# Reading a nanobody interface, residue by residue, on a DUF1883 domain

## How the starting design sits

The target is a DUF1883 domain-containing protein from Citrobacter, and the binder is a nanobody, a single antibody domain that reaches its target mainly through three loops, CDR1 to CDR3. Every structure and every outcome described here was computed; nothing was measured in a laboratory. Residues are numbered sequentially along each chain as shown.

Target sequence: MSHIHSREHMDDGNVVTVQCSHQINVLLMDDSNYSSYKRGGRCTYYGGFYERFPANIAVPHSGFWNVVLALPAGHRANIRYSINVI

Starting nanobody: QVQLVESGGGLVQAGGSLRLSCAASGFTVYKYRMYWYRQAPGKEREWVAAIRPGSDIGRYADSVKGRFTISRDNAKNTVYLQMNSLKPEDTAVYYCNVSIRRGAPLYTMYWGQGTQVTVSA

Predicted structure:
């Protein structure tokens, strides 16, 4: 599926902060659920659909996490965004 | 348990119409944002349309805007995709999709098995 993806190591207590010019799904998932997401399978995630920004998602535990911004068709050519871990 | 079953696909000539159905069980379609996606051979699955929870307001990918309409029938717990003015590039397997809240603060994303739409020139 067409999406923006960032993978980073994050610690318990961190917050993923996303800014975006468009309403969009912002998903936070571990590696196994991200693999299922890419295959179009059942997956479990934190986050959801955001209409206003910043979108803030608490990191549940230390490890590598995948941030996904799920775009409408037409891809990210006109979408301005930032993803930060604080 | 959560289940999504798509139907209504088939072979149609360019310019024709089809209506897809997604029969849902294990949750109330009115309470959740419901999606249609499609996947053409050799391509990634792409978003097509969404319908807002609690309303009839739909959103659409640019490639289908003005031709496709998403709707739902709450009594039948079913979501529809009306596809008009079909083009060969609309040929794909069409999937129904929902994310259901699992306790705090998790969601699980579910997919149907898909229904094939083939648009001949």
């Amino acid at each position: 599926m067409s999406h923006i993806h960032s993978r980073e190591h994050m610690d318990d207590g961190n917050v993923v902060t996303v800014q975006c010019s468009h309403q969009i799904n912002v998903l936070l998932m571990d590696d196994s659920n991200y693999s299922s997401y890419k295959r179009g399978g059942r997956c479990t995630y934190y986050g959801g659909f955001y209409e206003r920004f910043p979108a803030n998602i608490a990191v549940p535990h230390s490890g590598f996490w995948n941030v996904v911004l799920a775009l409408p068709a037409g891809h990210r050519a006109n979408i301005r965004y930032s993803i930060n871990v604080i | 348990q959560v289940q999504l079953v798509e139907s209504g696909g088939g072979l149609v000539q360019a310019g024709g119409s089809l209506r897809l159905s997604c029969a849902a069980s294990g949750f109330t379609v009115y309470k959740y944002r419901m999606y249609w996606y499609r996947q053409a051979p050799g391509k990634e699955r792409e978003w097509v349309a969404a319908i807002r929870p609690g309303s009839d307001i739909g959103r659409y990918a640019d490639s289908v805007k003005g031709r496709f309409t998403i709707s739902r029938d709450n009594a039948k717990n079913t979501v529809y995709l009306q596809m008009n003015s079909l083009k060969p590039e609309d040929t794909a397997v069409y999937y129904c999709n929902v994310s259901i809240r699992r306790g705090a603060p998790l969601y699980t994303m579910y997919w149907g098995q898909g229904t094939q739409v083939t648009v001949s020139a």

In the modelled complex, CDR3 lay along the target strand that holds C43, T44, Y45 and Y46. Binder Y107 and M109 paired with Y45 and C43 through backbone to backbone hydrogen bonds, while the side chains of L106, M109 and Y110 covered T44, Y46, Y37 and R42. In CDR1, R33 rested on target F49 and formed a salt bridge with E51. The framework contributed too: Y37, E44, R45 and W111 gathered around target M1 and the G40–G41 loop, and W47 and A61 met P72 and A73.

Each step below tested one edit, or a pair, on the parent sequence, meaning the best design so far by prediction. An edit was carried forward only if it was predicted to improve on that parent.

## CDR3 and CDR1 against the target's strands

The first step was L to F at position 106, in CDR3. Toward the target, the variant was predicted to be a far weaker binder, so L106 stayed. In the parent sequence, this leucine sat against target T44 and Y46. Phenylalanine is also greasy, but it is bulkier and flat, and the likeliest reading is that the space beside those residues did not suit the larger ring. The variant's own placement was too uncertain to show where the ring went.

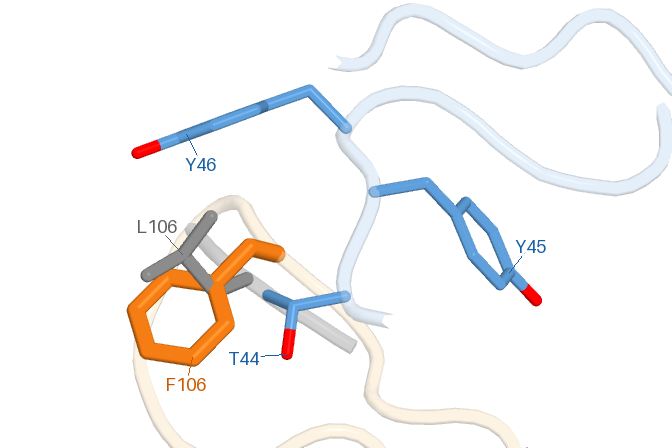
Close-up of L to F at position 106, with the old side chain in gray, the new one in orange and target residues T44, Y45 and Y46 in blue. These views use one predicted model apiece and draw its polar contacts as dashes; the text counts only contacts that most of the models share.

The next edit was Y to R at position 35, in CDR1. It was predicted to be strongly unfavorable for binding and was dropped. Y35 had only grazed target N25 and F49, yet R35 held no lasting contact at all, and its neighbors suffered: R33 let go of F49 and E51, and R45 no longer rested on M1. A plausible cause is the added positive charge close to R33, which is itself positive.

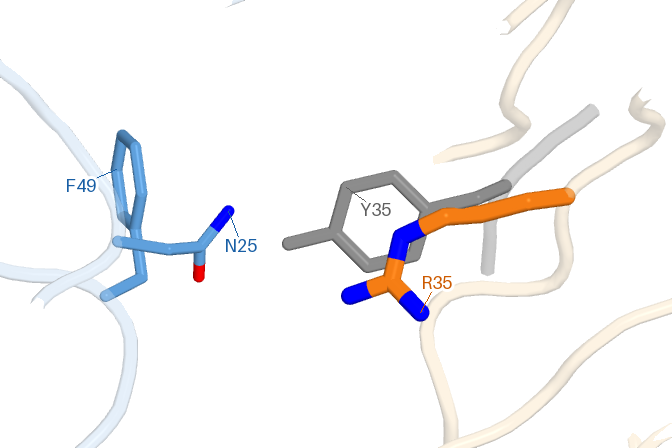
Close-up of Y to R at position 35, with target residues N25 and F49.

Then came a pair in CDR3: M to G at position 109 and Y to Q at position 110. The model said the pair greatly weakened the interface with the target, and neither edit was kept. M109 had nestled among target Y37, C43 and Y45, and Y110 had lain against R42. Glycine has no side chain to fill the first site, and glutamine has no aromatic ring for the second, so lost contact surface probably mattered. The two changes came together, and the variant's pose was unreliable, so the loss cannot be divided between them.

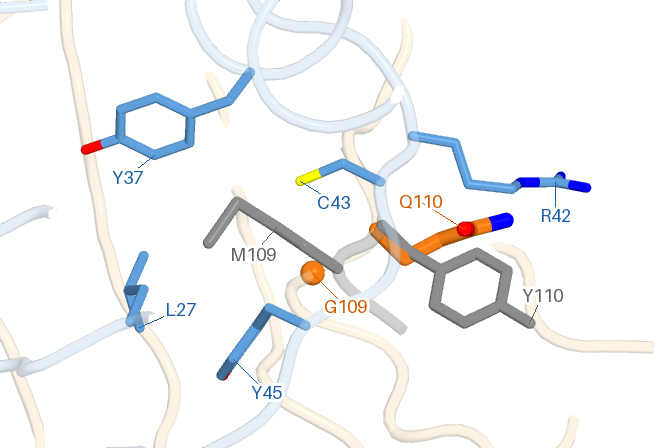
Close-up of M to G at position 109 and Y to Q at position 110, laid onto the earlier design's pose, with target residues L27, Y37, R42, C43 and Y45.

## Around R42, E51 and F49

Y to T at position 110 tested one of those CDR3 sites alone. The predicted affinity showed a large loss, and Y110 was retained. The contacts looked deceptively good: T110 still touched target R42 and even gained a hydrogen bond to it. What disappeared was the broad aromatic ring, which may have covered R42 better than a small polar side chain could. Even so, the contacts alone do not account for so large a drop.

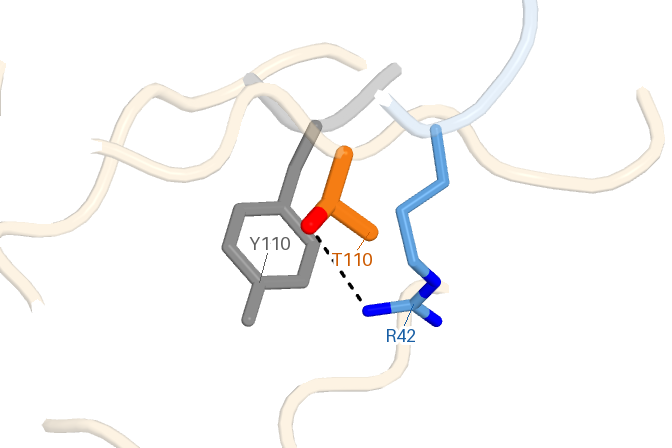
Close-up of Y to T at position 110, with target residue R42.

In CDR2, the edit was R to L at position 52. The predicted strength of binding shrank, and the arginine remained. R52 had only brushed target E51, but leucine held no steady contact, and R33 lost both its packing on F49 and its salt bridge with E51. Replacing a positive side chain with a neutral one near the acidic E51 probably removed a favorable attraction.

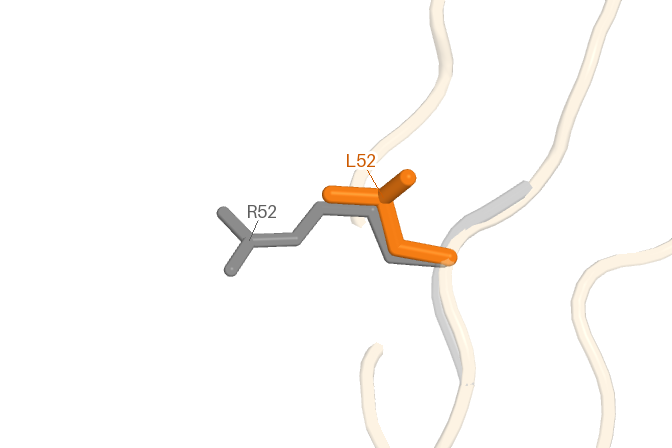
Close-up of R to L at position 52, with the old binder laid onto the new pose and no target residue close enough to be drawn.

Back in CDR1, Y to W at position 35 was tried. The predicted affinity for the target was about the same, so the parent sequence was unchanged. W35 settled more firmly against N25 and F49 than tyrosine had, and framework residues E44, R45 and W47 picked up contacts with S2 and A73. Against that, R33 lost its salt bridge with E51. Gains and losses may have offset each other, with an aromatic ring kept beside F49 throughout.

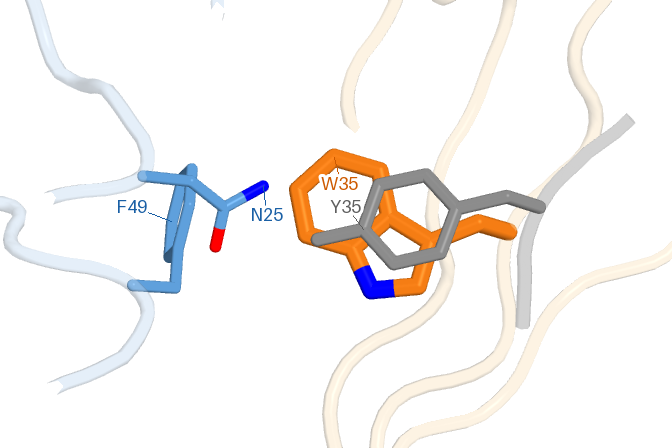
Close-up of Y to W at position 35, with target residues N25 and F49.

R to L at position 33, also in CDR1, followed. Toward the target, this variant was predicted to be the weaker binder, and it was set aside. R33 had combined packing on F49 with a salt bridge to E51; L33 kept no steady hold on either. Leucine is greasy but uncharged, so it could not replace the attraction to E51, which likely contributed to the loss.

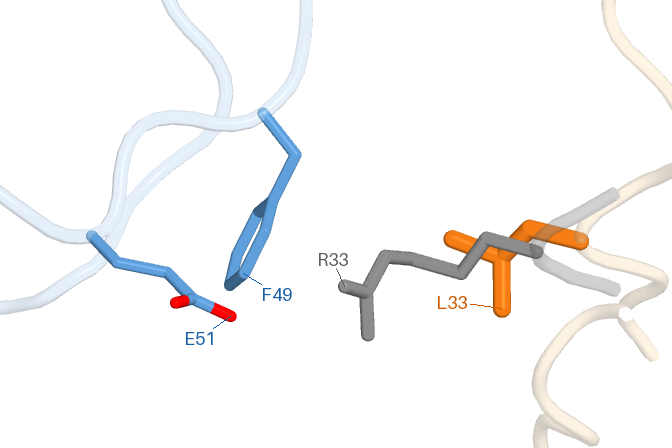
Close-up of R to L at position 33, with target residues F49 and E51.

Position 35 was then changed from Y to I. This was predicted to be unfavorable for binding, and Y35 stayed in place. I35 grazed N25 and F49 much as tyrosine had. Other residues even gained contacts, among them Y37 with N25, E44 with H3 and W47 with F49, though W111 moved off M1. The contacts therefore do not clearly explain the result, but the loss of an aromatic ring near F49 is a reasonable suspect.

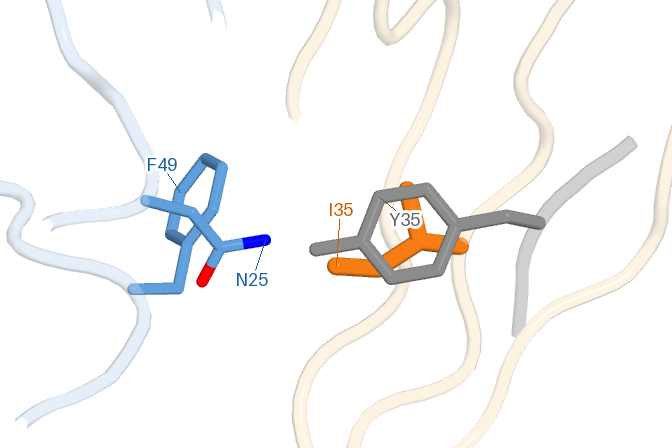
Close-up of Y to I at position 35, with target residues N25 and F49.

## The C43 to Y46 strand

M to L at position 109 was a gentler test of that CDR3 site. The model said it weakened the interface with the target, and M109 was kept. The backbone hydrogen bond with C43 survived, as did side-chain contact with C43, but contact with Y37 and Y45 was lost. Both side chains are greasy; methionine is longer and more flexible, which may let it reach all three target residues. R33 and W111 also lost polar contacts, with E51 and G41.

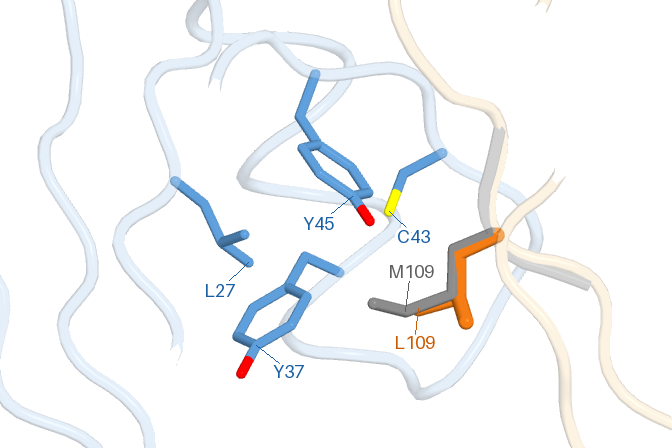
Close-up of M to L at position 109, with target residues L27, Y37, C43 and Y45.

Y to F at position 107, in CDR3, removed only a hydroxyl group. The predicted affinity held at parity, and the parent sequence stood. F107 still packed on target Y45 and kept its backbone to backbone hydrogen bond there. The hydroxyl apparently did little for binding.

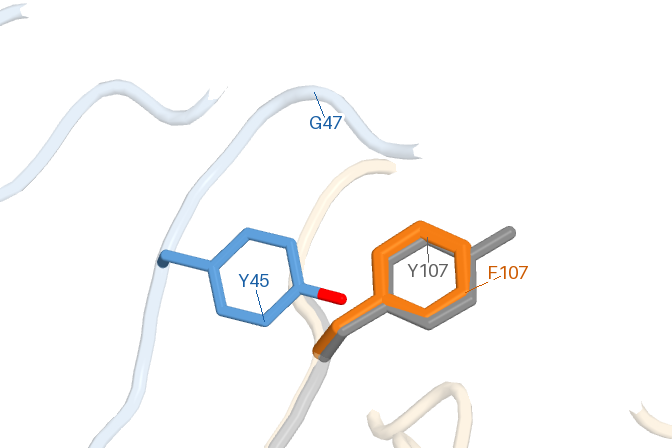
Close-up of Y to F at position 107, with target residues Y45 and G47.

S to G at position 99, near the start of CDR3, came next. The predicted strength of binding grew, and G99 entered the parent sequence. Locally this is surprising, since S99 had packed on target Y45 and hydrogen-bonded to it, while G99 scarcely met it. Elsewhere, R45 and W47 gained backbone to backbone hydrogen bonds with S2 and A73, and D62 gained one to H75. Perhaps the smaller residue let the binder settle more closely, but the contacts do not prove it.

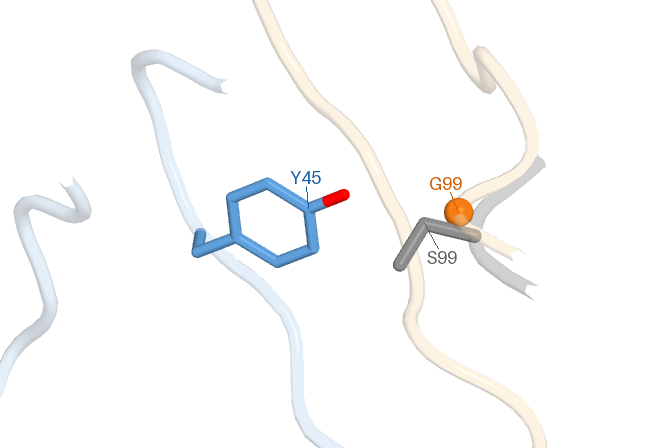
Close-up of S to G at position 99, with target residue Y45.

With G99 in place, a CDR3 pair was tried: P to Y at position 105 and M to T at position 109. After the pair, the predicted affinity for the target was much lower, and both edits were discarded. P105 had rested on Y46, and M109 on Y37, C43 and Y45. Threonine is shorter and more polar than methionine, a poor match for that greasy site, but the tyrosine may share the blame. The variant had no dependable pose to settle the question.

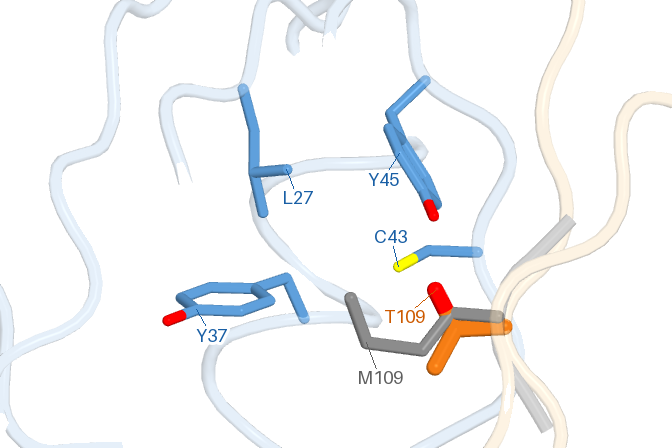
Close-up of M to T at position 109, laid onto the earlier design's pose, with target residues L27, Y37, C43 and Y45.

## The CDR2 edge and the CDR3 bend

I to T at position 57, in CDR2, was built from the same parent sequence. Toward the target, it was predicted to be neither stronger nor weaker, and I57 remained. Neither side chain had a steady target contact, which fits the flat result. R52 did come to rest against E51, without visible benefit to the prediction.

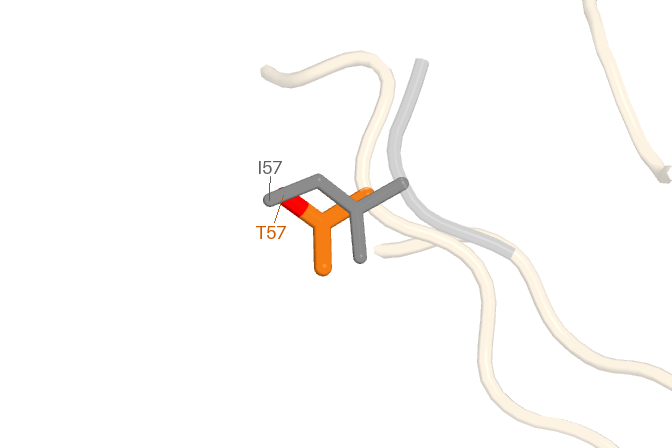
Close-up of I to T at position 57, with no target residue close enough to be drawn.

P to G at position 105 revisited the CDR3 bend. It was predicted to be favorable for binding, and G105 joined G99 in the parent sequence. Proline had packed on target Y46; glycine only skimmed Y45, Y46 and G47. Direct contact thus became lighter, not heavier. One possibility is that a small, flexible residue lets the loop fit this crowded stretch more easily.

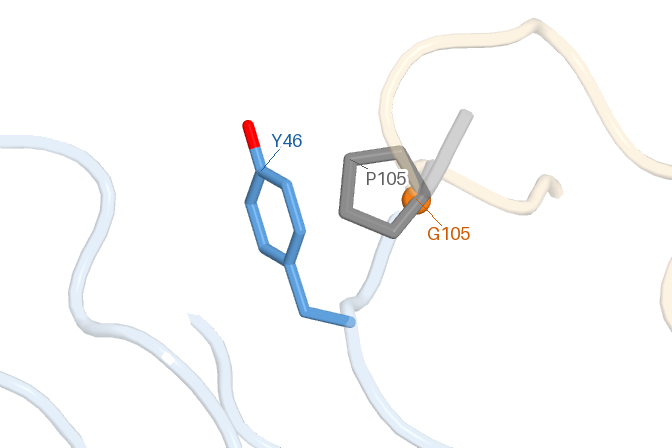
Close-up of P to G at position 105, with target residue Y46.

The following step paired A to P at position 104 with T to E at position 108, both in CDR3. The model said the pair strengthened the interface with the target, and both edits were carried forward. P104 touched Y46 as lightly as alanine had. T108 had packed on R42 and T44; E108 kept T44 and formed a salt bridge with R42. Opposite charges make that a plausible source of the gain, but the edits were never separated. W47 and R59 also gained contact with F49, while R45 lost its packing on G40.

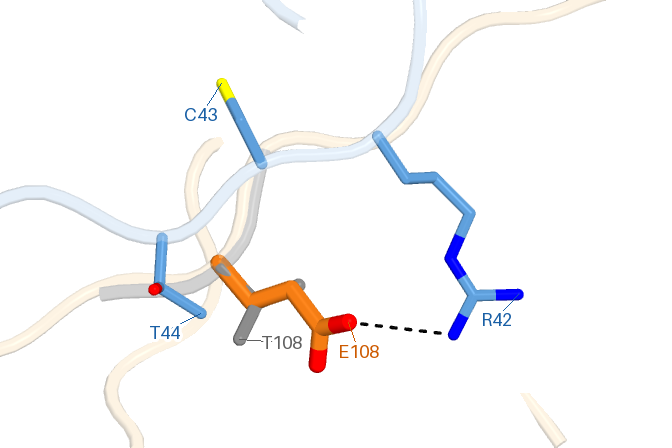
Close-up of T to E at position 108, with target residues R42, C43 and T44.

Y to M at position 107 was then tested on this updated parent sequence. The predicted affinity was again at parity, so Y107 stayed. M107 packed on Y45 and kept the backbone to backbone hydrogen bond, and W47 gained a hydrogen bond to the backbone of A70. Like phenylalanine, methionine offers a sizeable greasy surface, which seems to be enough here.

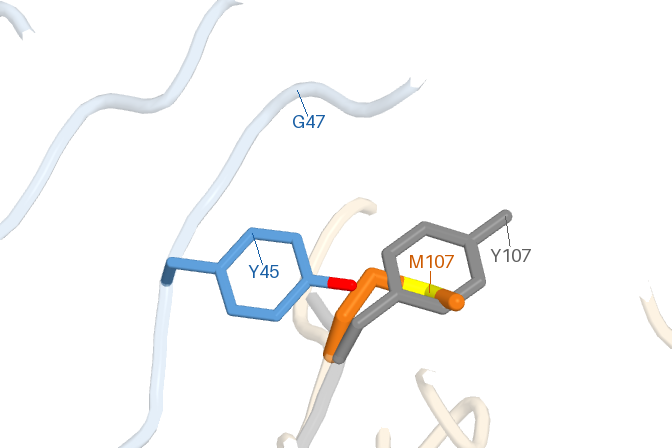
Close-up of Y to M at position 107, with target residues Y45 and G47.

## The assembled interface

The overall best design carried S to G at position 99, A to P at 104, P to G at 105 and T to E at 108. It was predicted to be a far stronger binder than the starting design, with a confidently modelled interface.

Final nanobody: QVQLVESGGGLVQAGGSLRLSCAASGFTVYKYRMYWYRQAPGKEREWVAAIRPGSDIGRYADSVKGRFTISRDNAKNTVYLQMNSLKPEDTAVYYCNVGIRRGPGLYEMYWGQGTQVTVSA

In this model, R33, R52 and R59 all formed salt bridges with target E51, while E108 and Y110 engaged R42. Y35 packed on N25 and F49, and M109 still sat among Y37, C43 and Y45.

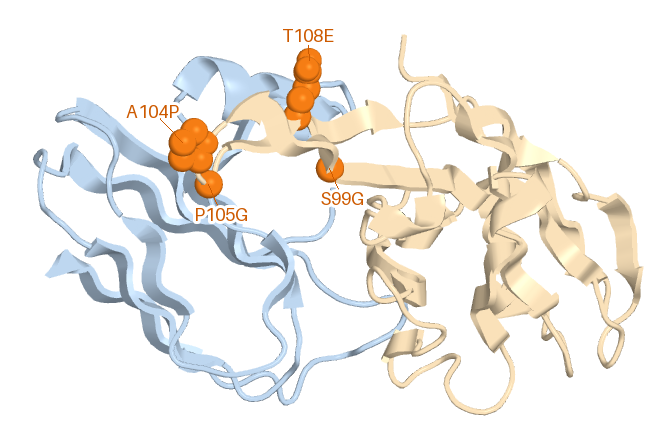
The whole final complex, with the target in pale blue, the binder in pale orange and the side chains that differ from the start as orange spheres.

## What this target wants from a binder

The predictions favor a CDR3 that pairs with the C43 to Y45 strand. Position 109 favors methionine: leucine was predicted to be weaker, and glycine and threonine fared much worse, though each came with a partner edit. Position 107 needs a sizeable greasy or aromatic side chain, and tyrosine, phenylalanine and methionine served about equally. Position 106 favors leucine over the bulkier phenylalanine.

Charge should be matched. Near the acidic E51, arginine is favored at positions 33 and 52, although the variant with tryptophan at 35 held steady without the salt bridge from R33. Near the basic R42, an aromatic tyrosine is favored at 110, and glutamate at 108 looks promising, with its share of the gain still tied to proline at 104.

Beside N25 and F49, position 35 favors an aromatic ring; isoleucine weakened the prediction, and arginine did so severely. Glycine is favored at 99 and 105, a reminder that more contact at one residue does not always mean a better predicted interface. Position 57 appears tolerant. The changes to avoid are extra positive charge at 35, loss of the ring at 110 and loss of methionine at 109.